Antibody Fv variants against MliC

The target was MliC, the membrane-bound lysozyme inhibitor of c-type lysozyme.

Target sequence: MKVPAVLCAVMAGPAMAEVVSCDLSGTLVRFEIERSQFAPPMNPNEPTQRRVTTVQMGDAQFPAEPIMMDNIRGFWAEGAGGSDIMMVMQGDGSAVYADTSTGARLTGTCEVSQ

Starting Fv, with its heavy and light chains each numbered sequentially: VH: QVQLVQSGAEVKKPGASVKVSCKAFGYTFTVLSMHWVRQAPGQGLEWVGWIRPKRGKANYAQKFQGRVTMTRDTSISTAYMELSRLRSDDTAVYYCARDDIFKDLTFALVYWGQGTMVTVSS VL: DIQMTQSPSSVSASVGDRVTIACRASQSVRSYLNWYQQRPGKAPQLLIYAASNLQSGVPSRFSGSGSGTDFTLTINSLQPEDFATYYCQQDYILPYTFGGGTKLEIK

Structure prediction before any mutation:
């Protein structure tokens, strides 16, 4: 069940997800990063939690692996034919999207909200 | 500091295989791509392929497709390039190199290993 | 594959000279063009990324320009340590091909 995190001041505790919203040269991209997926395991023998999100890009929607480290946000997704699709946002909001199978690159800006 | 340390020189006969290793230090190995570039004696640089260590996925230049395999062992932060059915024109220095797309938004090769000489002779 | 053509293949110059090296792509690579320096017996080192951005630690006498298919590396006021081979590389479309190199020799 999706909680509209940007809209609810009555949510229990701190915001648990970040929403990344991008304009990549007119192509709109949006995905959520669930912060708990990046927490270290409490027991080092337990497996790392699976990191997943759903990316909306233009009219398309696809599963992806979110990226969160320091000021960096983004995702990886598997493209057709085994290529990698990735998006990387810097701390200043500048971003690049790359599809390694086609050579397509899109640049633009993203904002992070909670 | 980021450092890439490669395995030592290899001498092989035609038809054999070689596997070169590249151990990474000073960064989280799984988040950035590792490239392999070769240079025949007196010649220019040639891109062989790259691997994303997290998923172990690789892409190869067409010239090497079917003869090269790139792998990694994330538990020891090490990437591998294996080239099979060696020919004398595979004699080259083989470099591993890492991009920094998460900082520079490019696949430019920021850090390089010291190179591994592979000599293929009868 | 995108072919990268460098010119000249070699150049002789003196300390203090200004040198330009050209790189041409067989099709547009937009700004996705990198320059590397390789000293004899050493691994290459990144100088310029994305056509015109100076890599950290690279002296300001190096500069890059161009977009699309035509690119230039310029070295102002050549120093003794600049005598090396220079390579361009596109990172726009796989495979990420290199130019043939330009050897810069002391006159």
């Amino acid at each position: 069940m999706k909680v509209p995190a940007v809209l609810c001041a009555v949510m229990a505790g701190p915001a648990m997800a970040e929403v990344v919203s991008c304009d990549l040269s007119g192509t709109l991209v949006r995905f959520e990063i669930e912060r708990s997926q990046f927490a270290p395991p409490m027991n080092p023998n337990e497996p790392t939690q699976r990191r997943v999100t759903t990316v909306q890009m233009g009219d398309a929607q696809f599963p992806a692996e979110p990226i969160m480290m320091d000021n960096i946000r983004g995702f990886w997704a598997e493209g057709a034919g085994g290529s990698d699709i990735m998006m990387v946002m810097q701390g200043d909001g500048s971003a690049v999207y790359a599809d390694t199978s086609t050579g397509a690159r899109l640049t633009g800006t993203c904002e992070v909200s909670q | 500091q980021v450092q890439l340390v490669q395995s030592g020189a290899e001498v092989k006969k035609p038809g054999a295989s070689v596997k070169v290793s590249c151990k990474a230090f000073g960064y989280t190995f799984t988040v950035l791509s590792m490239h392999w570039v070769r240079q025949a004696p007196g010649q220019g640089l040639e891109w062989v392929g790259w691997i994303r260590p997290k998923r172990g996925k690789a892409n190869y230049a067409q010239k090497f497709q079917g003869r090269v395999t790139m792998t990694r062992d994330t538990s020891i932060s090490t990437a591998y390039m294996e080239l099979s059915r060696l020919r004398s024109d595979d004699t080259a220095v083989y470099y591993c190199a890492r991009d920094d797309i998460f900082k520079d938004l490019t696949f430019a090769l920021v850090y390089w290993g010291q190179g591994t000489m592979v000599t293929v002779s009868s | 594959d995108i072919q990268m053509t460098q010119s000249p293949s070699s150049v002789s110059a003196s300390v203090g000279d200004r040198v330009t090296i050209a790189c041409r792509a067989s099709q547009s690579v937009r700004s996705y063009l990198n320059w590397y320096q390789q000293r004899p017996g050493k691994a290459p080192q990144l100088l310029i990324y994305a056509a015109s951005n100076l890599q950290s630690g690279v002296p300001s006498r190096f500069s890059g320009s161009g977009s699309g298919t035509d690119f230039t590396l310029t070295i102002n006021s050549l120093q003794p340590e600049d005598f090396a081979t220079y390579y361009c590389q596109q990172d726009y479309i796989l495979p990420y091909t290199f130019g043939g190199g330009t050897k810069l020799e002391i006159k």

All structures and effects of mutations were computed, and none was measured by experiment.

In trial 1, with heavy F102R+F107D, the binder was predicted to bind far worse than the start. Both positions lie in CDR-H3. Heavy F102 had rested against target I67, I72, W76 and V88, and heavy F107 against target M86. The variant could not be placed reliably on the target, probably because charged groups are costly to bury on such a nonpolar surface.

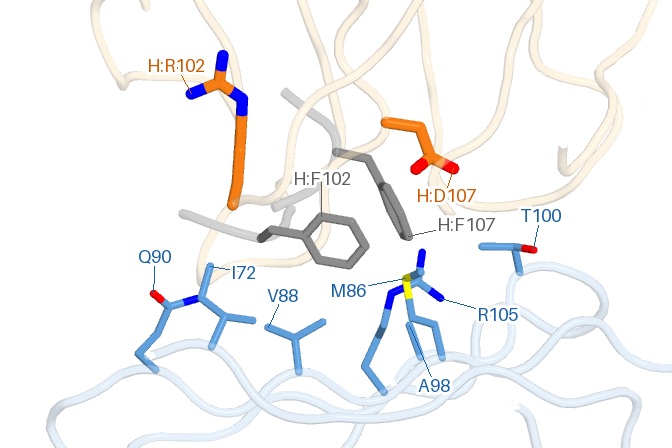
Heavy F102R+F107D near target I72, M86 and V88, with old side chains in gray, new ones in orange and target residues in blue. The close-ups each come from a single predicted structure, whose polar contacts are dashed; the description keeps to bonds found in a majority of the models.

With heavy R55D + light Y92E, in trial 2, binding was likely to be much poorer. Heavy R55 in CDR-H2 had formed a salt bridge with target E65, and light Y92 in CDR-L3 had lain against target G103. No dependable complex emerged. An aspartate facing a glutamate would be expected to repel it, though the lost aromatic ring may also have mattered.

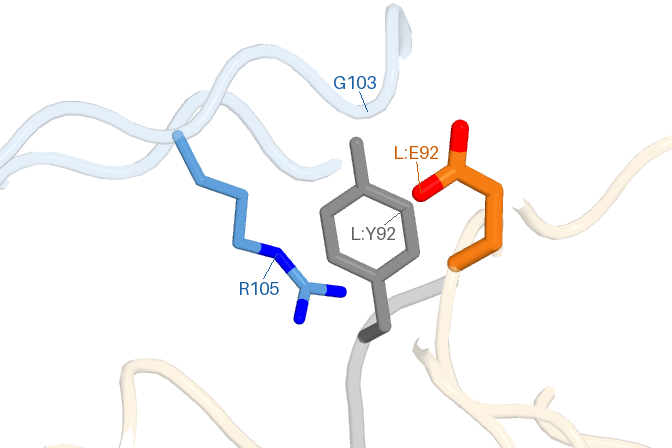
Light Y92E with target G103 and R105.

In trial 3, predicted affinity after heavy I101H+F102I improved. In CDR-H3, heavy I101 had grazed target M86 and V88, and the histidine grazed only M86. Heavy I102 touched target M69 and I72 in place of the phenylalanine's broader patch, and kept the backbone hydrogen bond to target Q90. The binder shifted, so that light L94 gained a backbone-to-backbone hydrogen bond with target T100 while light R30 lost its bond to the backbone of target R105. A smaller, still nonpolar side chain may have let the loop settle differently, but neither mutation was tested alone. The pair was carried forward in the best design so far.

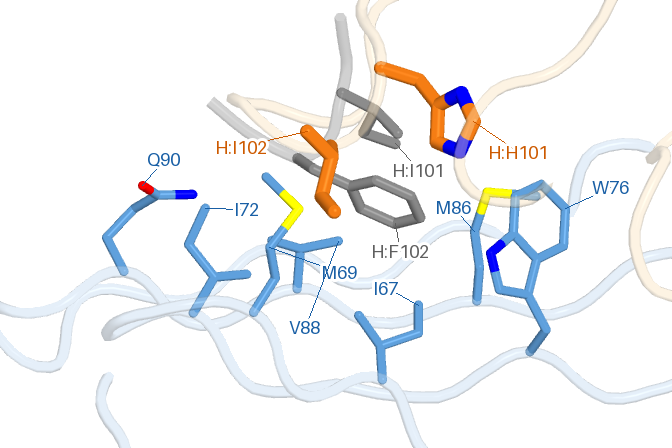
Heavy I101H+F102I with target I67, M69, I72, W76, M86, V88 and Q90.

Introduced into that design in trial 4, heavy S33F + light Y96F produced a gain in modelled binding. Heavy S33 in CDR-H1 had made no lasting contact, whereas the phenylalanine reached target D84 and M86, plausibly filling an empty space. Light position 96 in CDR-L3 only brushed target T100 with either ring. The binder moved again, bringing heavy T30 onto target M69 and heavy V31 onto target I67 and W76. Both mutations were kept.

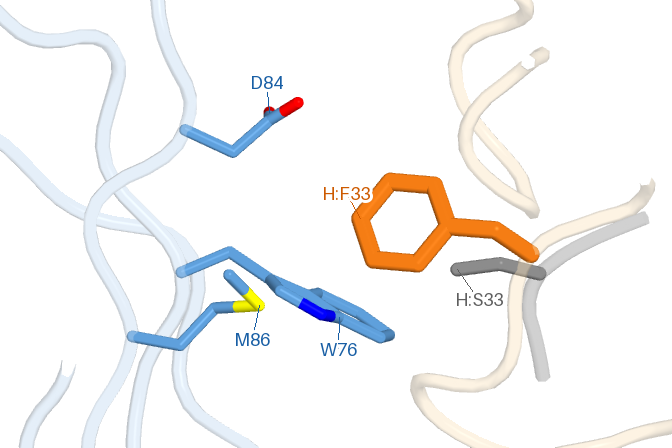
Heavy S33F with target W76, D84 and M86.

Trial 5 made the change heavy I102Y + light Y32N, and the computed outcome for binding was a steep decline. Heavy I102, by now resting on target V88, gave way to a tyrosine lying against target M69 and I72, and the contacts of heavy T30 and V31 disappeared. In CDR-L1, light Y32 had pressed against target R105, which the asparagine scarcely reached. An aromatic ring offers arginine a broad face that a short amide lacks, but this trial alone could not divide the blame.

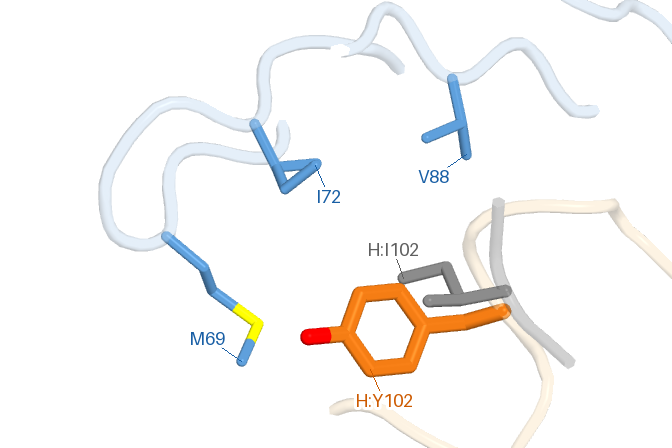
Heavy I102Y with target M69, I72 and V88.

Bearing heavy K103V+L105F, the binder of trial 6 was expected to bind far less strongly. In CDR-H3, heavy K103 had leaned on target Q90. Heavy L105 had nestled among target M86, V88, V96, Y97 and A98, with a backbone hydrogen bond to target R105. The variant had no trustworthy binding position. A rigid ring may not fit where leucine did, although the valine could also have disturbed the loop.

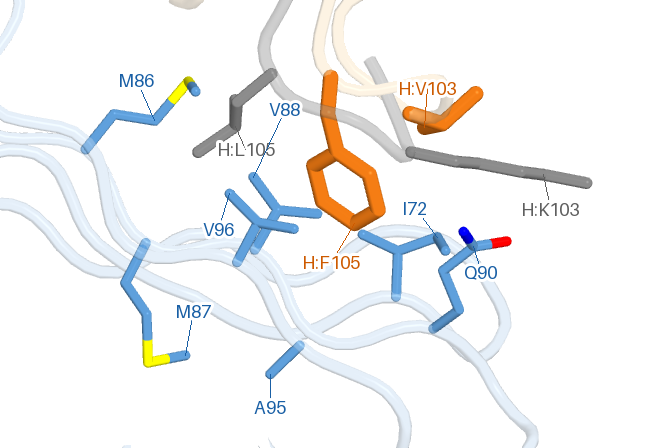
Heavy K103V+L105F with target M86, V88, Q90 and V96.

In trial 7, with heavy F33D+D104V, the binder was predicted to bind much worse. Heavy F33 had covered target D84 and M86, while heavy D104 in CDR-H3 had only skimmed target V96. The new complex could not be modelled with confidence. Trading a ring for a negative charge beside target D84 seems the likelier cause.

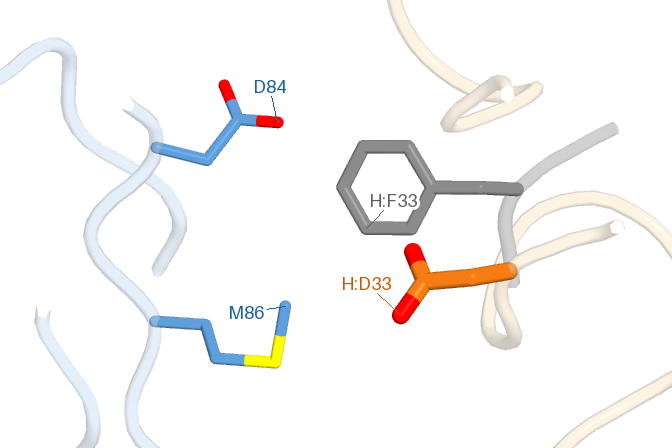
Heavy F33D with target D84 and M86.

With heavy I102Y alone, in trial 8, binding was likely to be comparable to that of the best design so far. The tyrosine left target V88 for I67, M69 and I72, and its backbone bonded to target Q90. Heavy D104 also engaged Q90 and heavy K57 met target W76, but heavy T30 and V31 lost their contacts. Gains and losses apparently cancelled, and isoleucine stayed. This pointed to light Y32N as the main liability in trial 5.

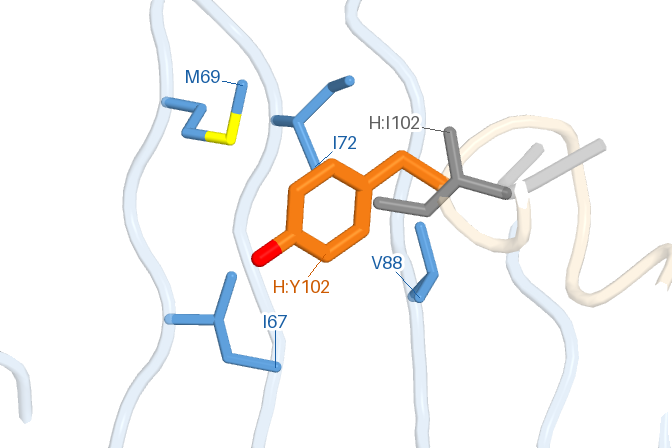
Heavy I102Y with target I67, M69, I72 and V88.

In trial 9, predicted affinity after heavy F107Q + light I93N was greatly reduced. Heavy F107 had sat against target M86 and T100, and light I93 in CDR-L3 against target T102 and G103. With polar amides at both positions, no convincing arrangement was found. As in trial 1, the loss of nonpolar cover over target M86 was a possible cause.

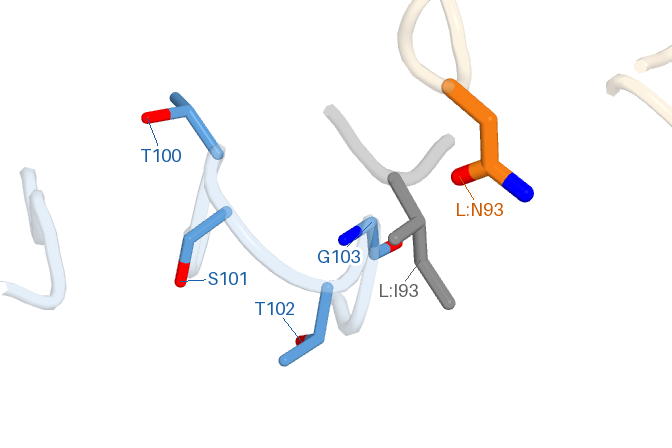
Light I93N with target T100, S101, T102 and G103.

Introduced in trial 10, heavy R55Q+L105R produced a large loss in modelled binding. The variant's placement was too uncertain for contacts to be read. Glutamine lacks the charge that had paired heavy R55 with target E65, and arginine would bring a charge into the leucine's nonpolar site around target V88 and V96. Either might have been enough.

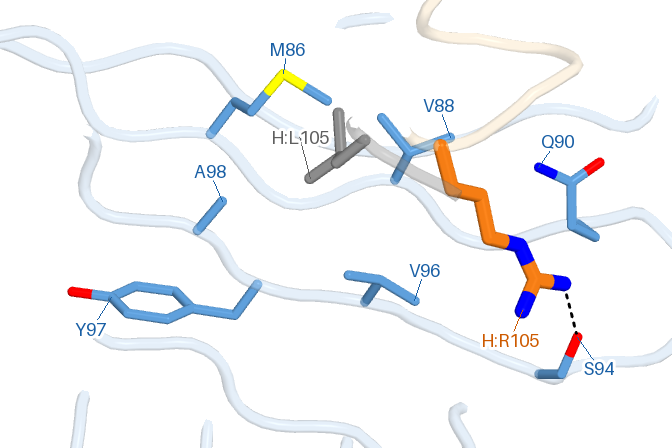
Heavy L105R with target M86, V88, V96, Y97 and A98.

Trial 11 made the single change heavy L105V, and the computed outcome for binding was a sharp decline. Valine kept the backbone hydrogen bond to target R105 and still touched target V96, but lost the packing with target M86, V88, Y97 and A98. Heavy T30 also came off target M69, and light I93 off target G103. Nonpolar character alone was evidently insufficient here: the site seemed to need leucine's reach.

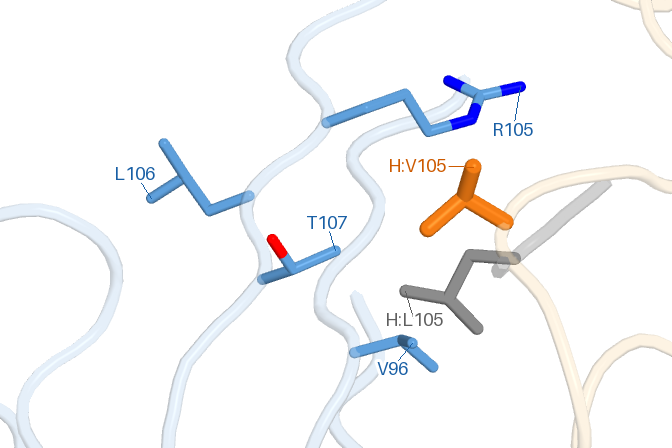
Heavy L105V, with the old binder laid onto the new pose, near target V96, R105, L106 and T107.

Bearing heavy V31G+R52K, the binder of trial 12 was expected to bind much less strongly. Glycine gave up the valine's hold on target I67 and W76. In CDR-H2, heavy R52 had made only glancing contacts, whereas the lysine formed a salt bridge with target D84 and a hydrogen bond to the backbone of target G82. However, the binder shifted, heavy K57 and N59 lost their own bonds to G82, and heavy R55 lost its salt bridge with target E65. The new polar contacts seem to have come at the expense of existing ones.

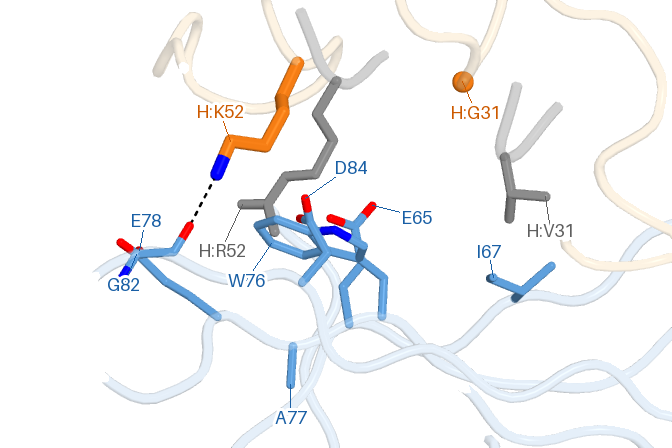
Heavy V31G+R52K with target E65, I67, W76, G82 and D84.

In trial 13, predicted affinity after heavy D104I + light Y92L was reduced. Heavy I104 lost even the aspartate's faint contact with target V96. Light L92 still lay against target G103 and R105 and made a backbone hydrogen bond to R105, but lacked the tyrosine's bond to the G103 backbone. Heavy I102 gained contacts with target I72 and Q90 as heavy K103 left Q90. The missing hydroxyl or a nonpolar side chain without a partner could explain the loss.

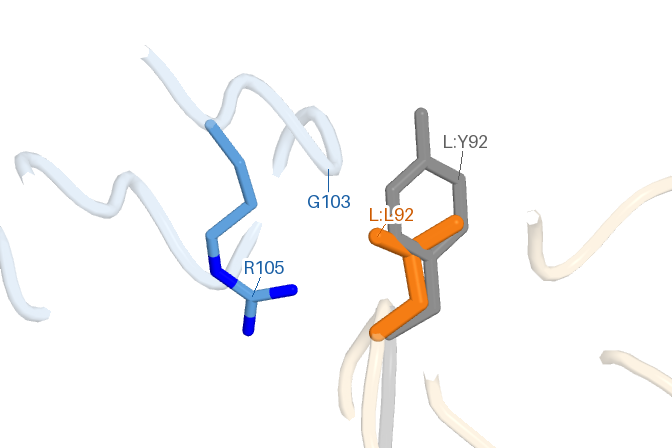
Light Y92L with target G103 and R105.

With heavy K57M + light L94F, in trial 14, binding was likely to be far poorer. Heavy K57 in CDR-H2 had lain along target E78 and G82, donating a hydrogen bond to the G82 backbone. Light L94 in CDR-L3 had held target T100 through packing and a backbone bond. No reliable complex was obtained. Methionine offers neither the lysine's charge nor its hydrogen bond, and the larger ring may have crowded target T100.

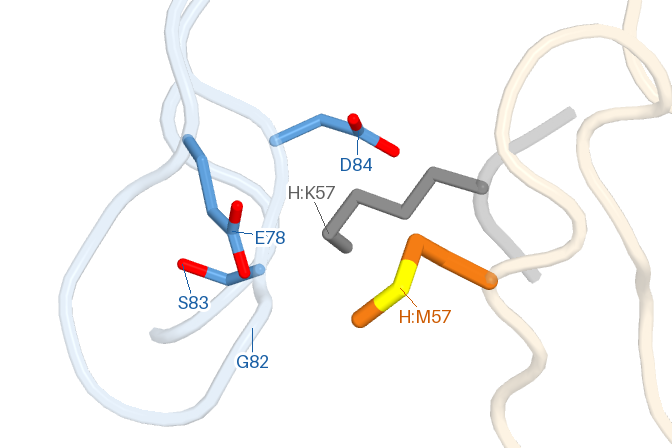
Heavy K57M with target E78, G82, S83 and D84.

Introduced in trial 15, heavy K54F produced a gain in modelled binding. This CDR-H2 lysine had paired with target E65 at the start, but in the best design so far it sat near the like charge of target R51. Phenylalanine instead rested against target E65 and W76. Relief of repulsion and the added packing probably outweighed the lost contact between heavy T30 and target M69. The mutation was carried forward.

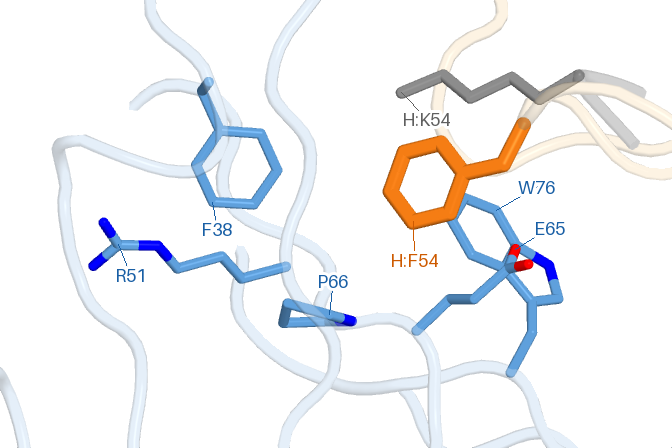
Heavy K54F with target R51, E65 and W76.

Trial 16 made the change light F96Y, and the computed outcome for binding was a large decline. Both rings only brushed target T100, so the contacts did not explain it. The hydroxyl might be poorly accommodated where the heavy and light chains meet. Because this reversed one mutation of trial 4, it suggested that the earlier gain was not due to heavy S33F alone.

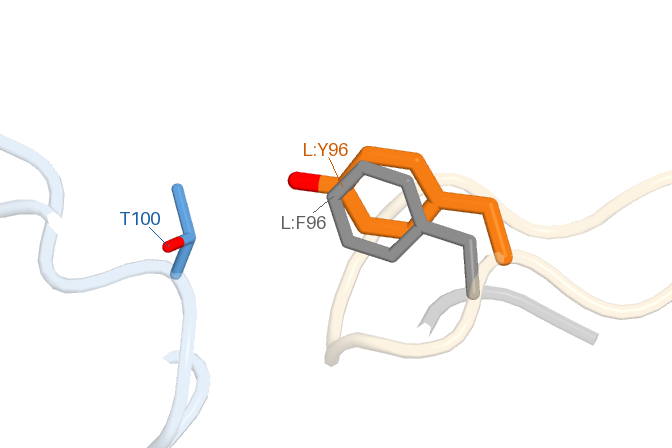
Light F96Y with target T100.

Bearing heavy T30I + light I93T, the binder of trial 17 was expected to bind far less strongly. Heavy position 30 in CDR-H1 exchanged a marginal contact with target M69 for one with target W76. Light I93 had rested on target T102, whereas threonine only skimmed the target loop from T100 to G103. Heavy R52 gained a salt bridge with target D84, which did not compensate. Looser packing at light 93 would also fit trial 9, though that position was never changed alone.

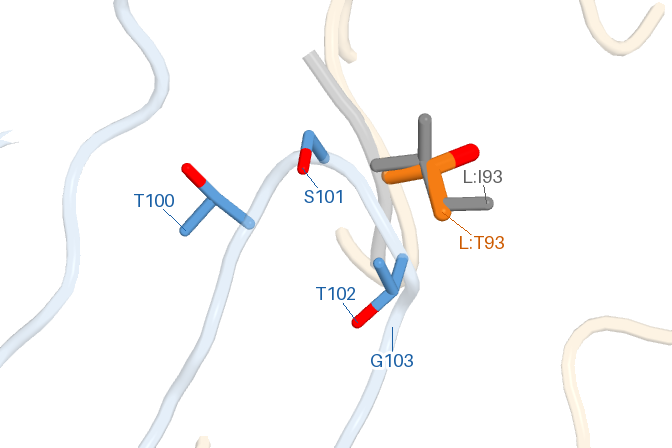
Light I93T with target T100, S101, T102 and G103.

The best design overall was that of trial 15, carrying heavy S33F+K54F+I101H+F102I + light Y96F. It was predicted to bind far better than the start, and its interface was modelled with confidence.

Final sequence: VH: QVQLVQSGAEVKKPGASVKVSCKAFGYTFTVLFMHWVRQAPGQGLEWVGWIRPFRGKANYAQKFQGRVTMTRDTSISTAYMELSRLRSDDTAVYYCARDDHIKDLTFALVYWGQGTMVTVSS VL: DIQMTQSPSSVSASVGDRVTIACRASQSVRSYLNWYQQRPGKAPQLLIYAASNLQSGVPSRFSGSGSGTDFTLTINSLQPEDFATYYCQQDYILPFTFGGGTKLEIK

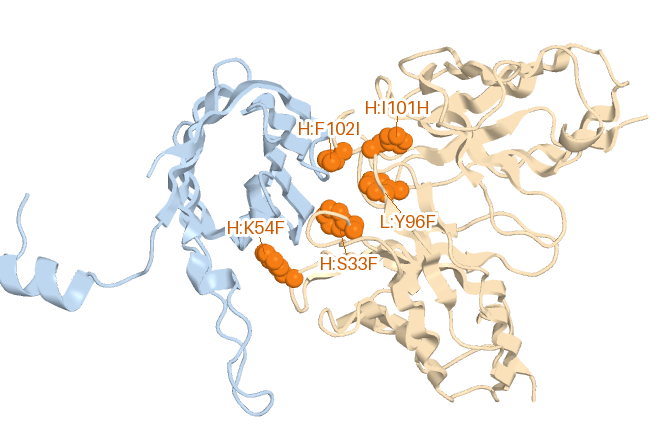
The whole final complex, with the target in pale blue, the binder in pale orange and the side chains that differ from the start as orange spheres.

Taken together, the predictions favored nonpolar cover over the target's strands, with heavy V31 on target I67 and M69, heavy F54 on target W76, and heavy F33, I102 and F107 around target M86. Fit mattered unevenly: heavy 102 accepted tyrosine about as well as isoleucine, whereas heavy 105, beside target V96, tolerated none of the replacements tried for leucine. Near target E65, G82 and D84, the favored design kept positive charges and hydrogen bond donors, notably heavy R52, K57 and N59, and it retained heavy R55.

On the light chain, the predictions favored tyrosines at 32 and 92 against target R105 and G103, aliphatic side chains at 93 and 94 along target T100 to T102, and phenylalanine over tyrosine at 96. They argued against charged or polar groups on the nonpolar patch, acids facing target E65 or D84, and shortening side chains that were already well packed. Single mutations supported the preferences at heavy 54, 102 and 105 and light 96, while the rest came from paired mutations or modelled contacts and were less certain.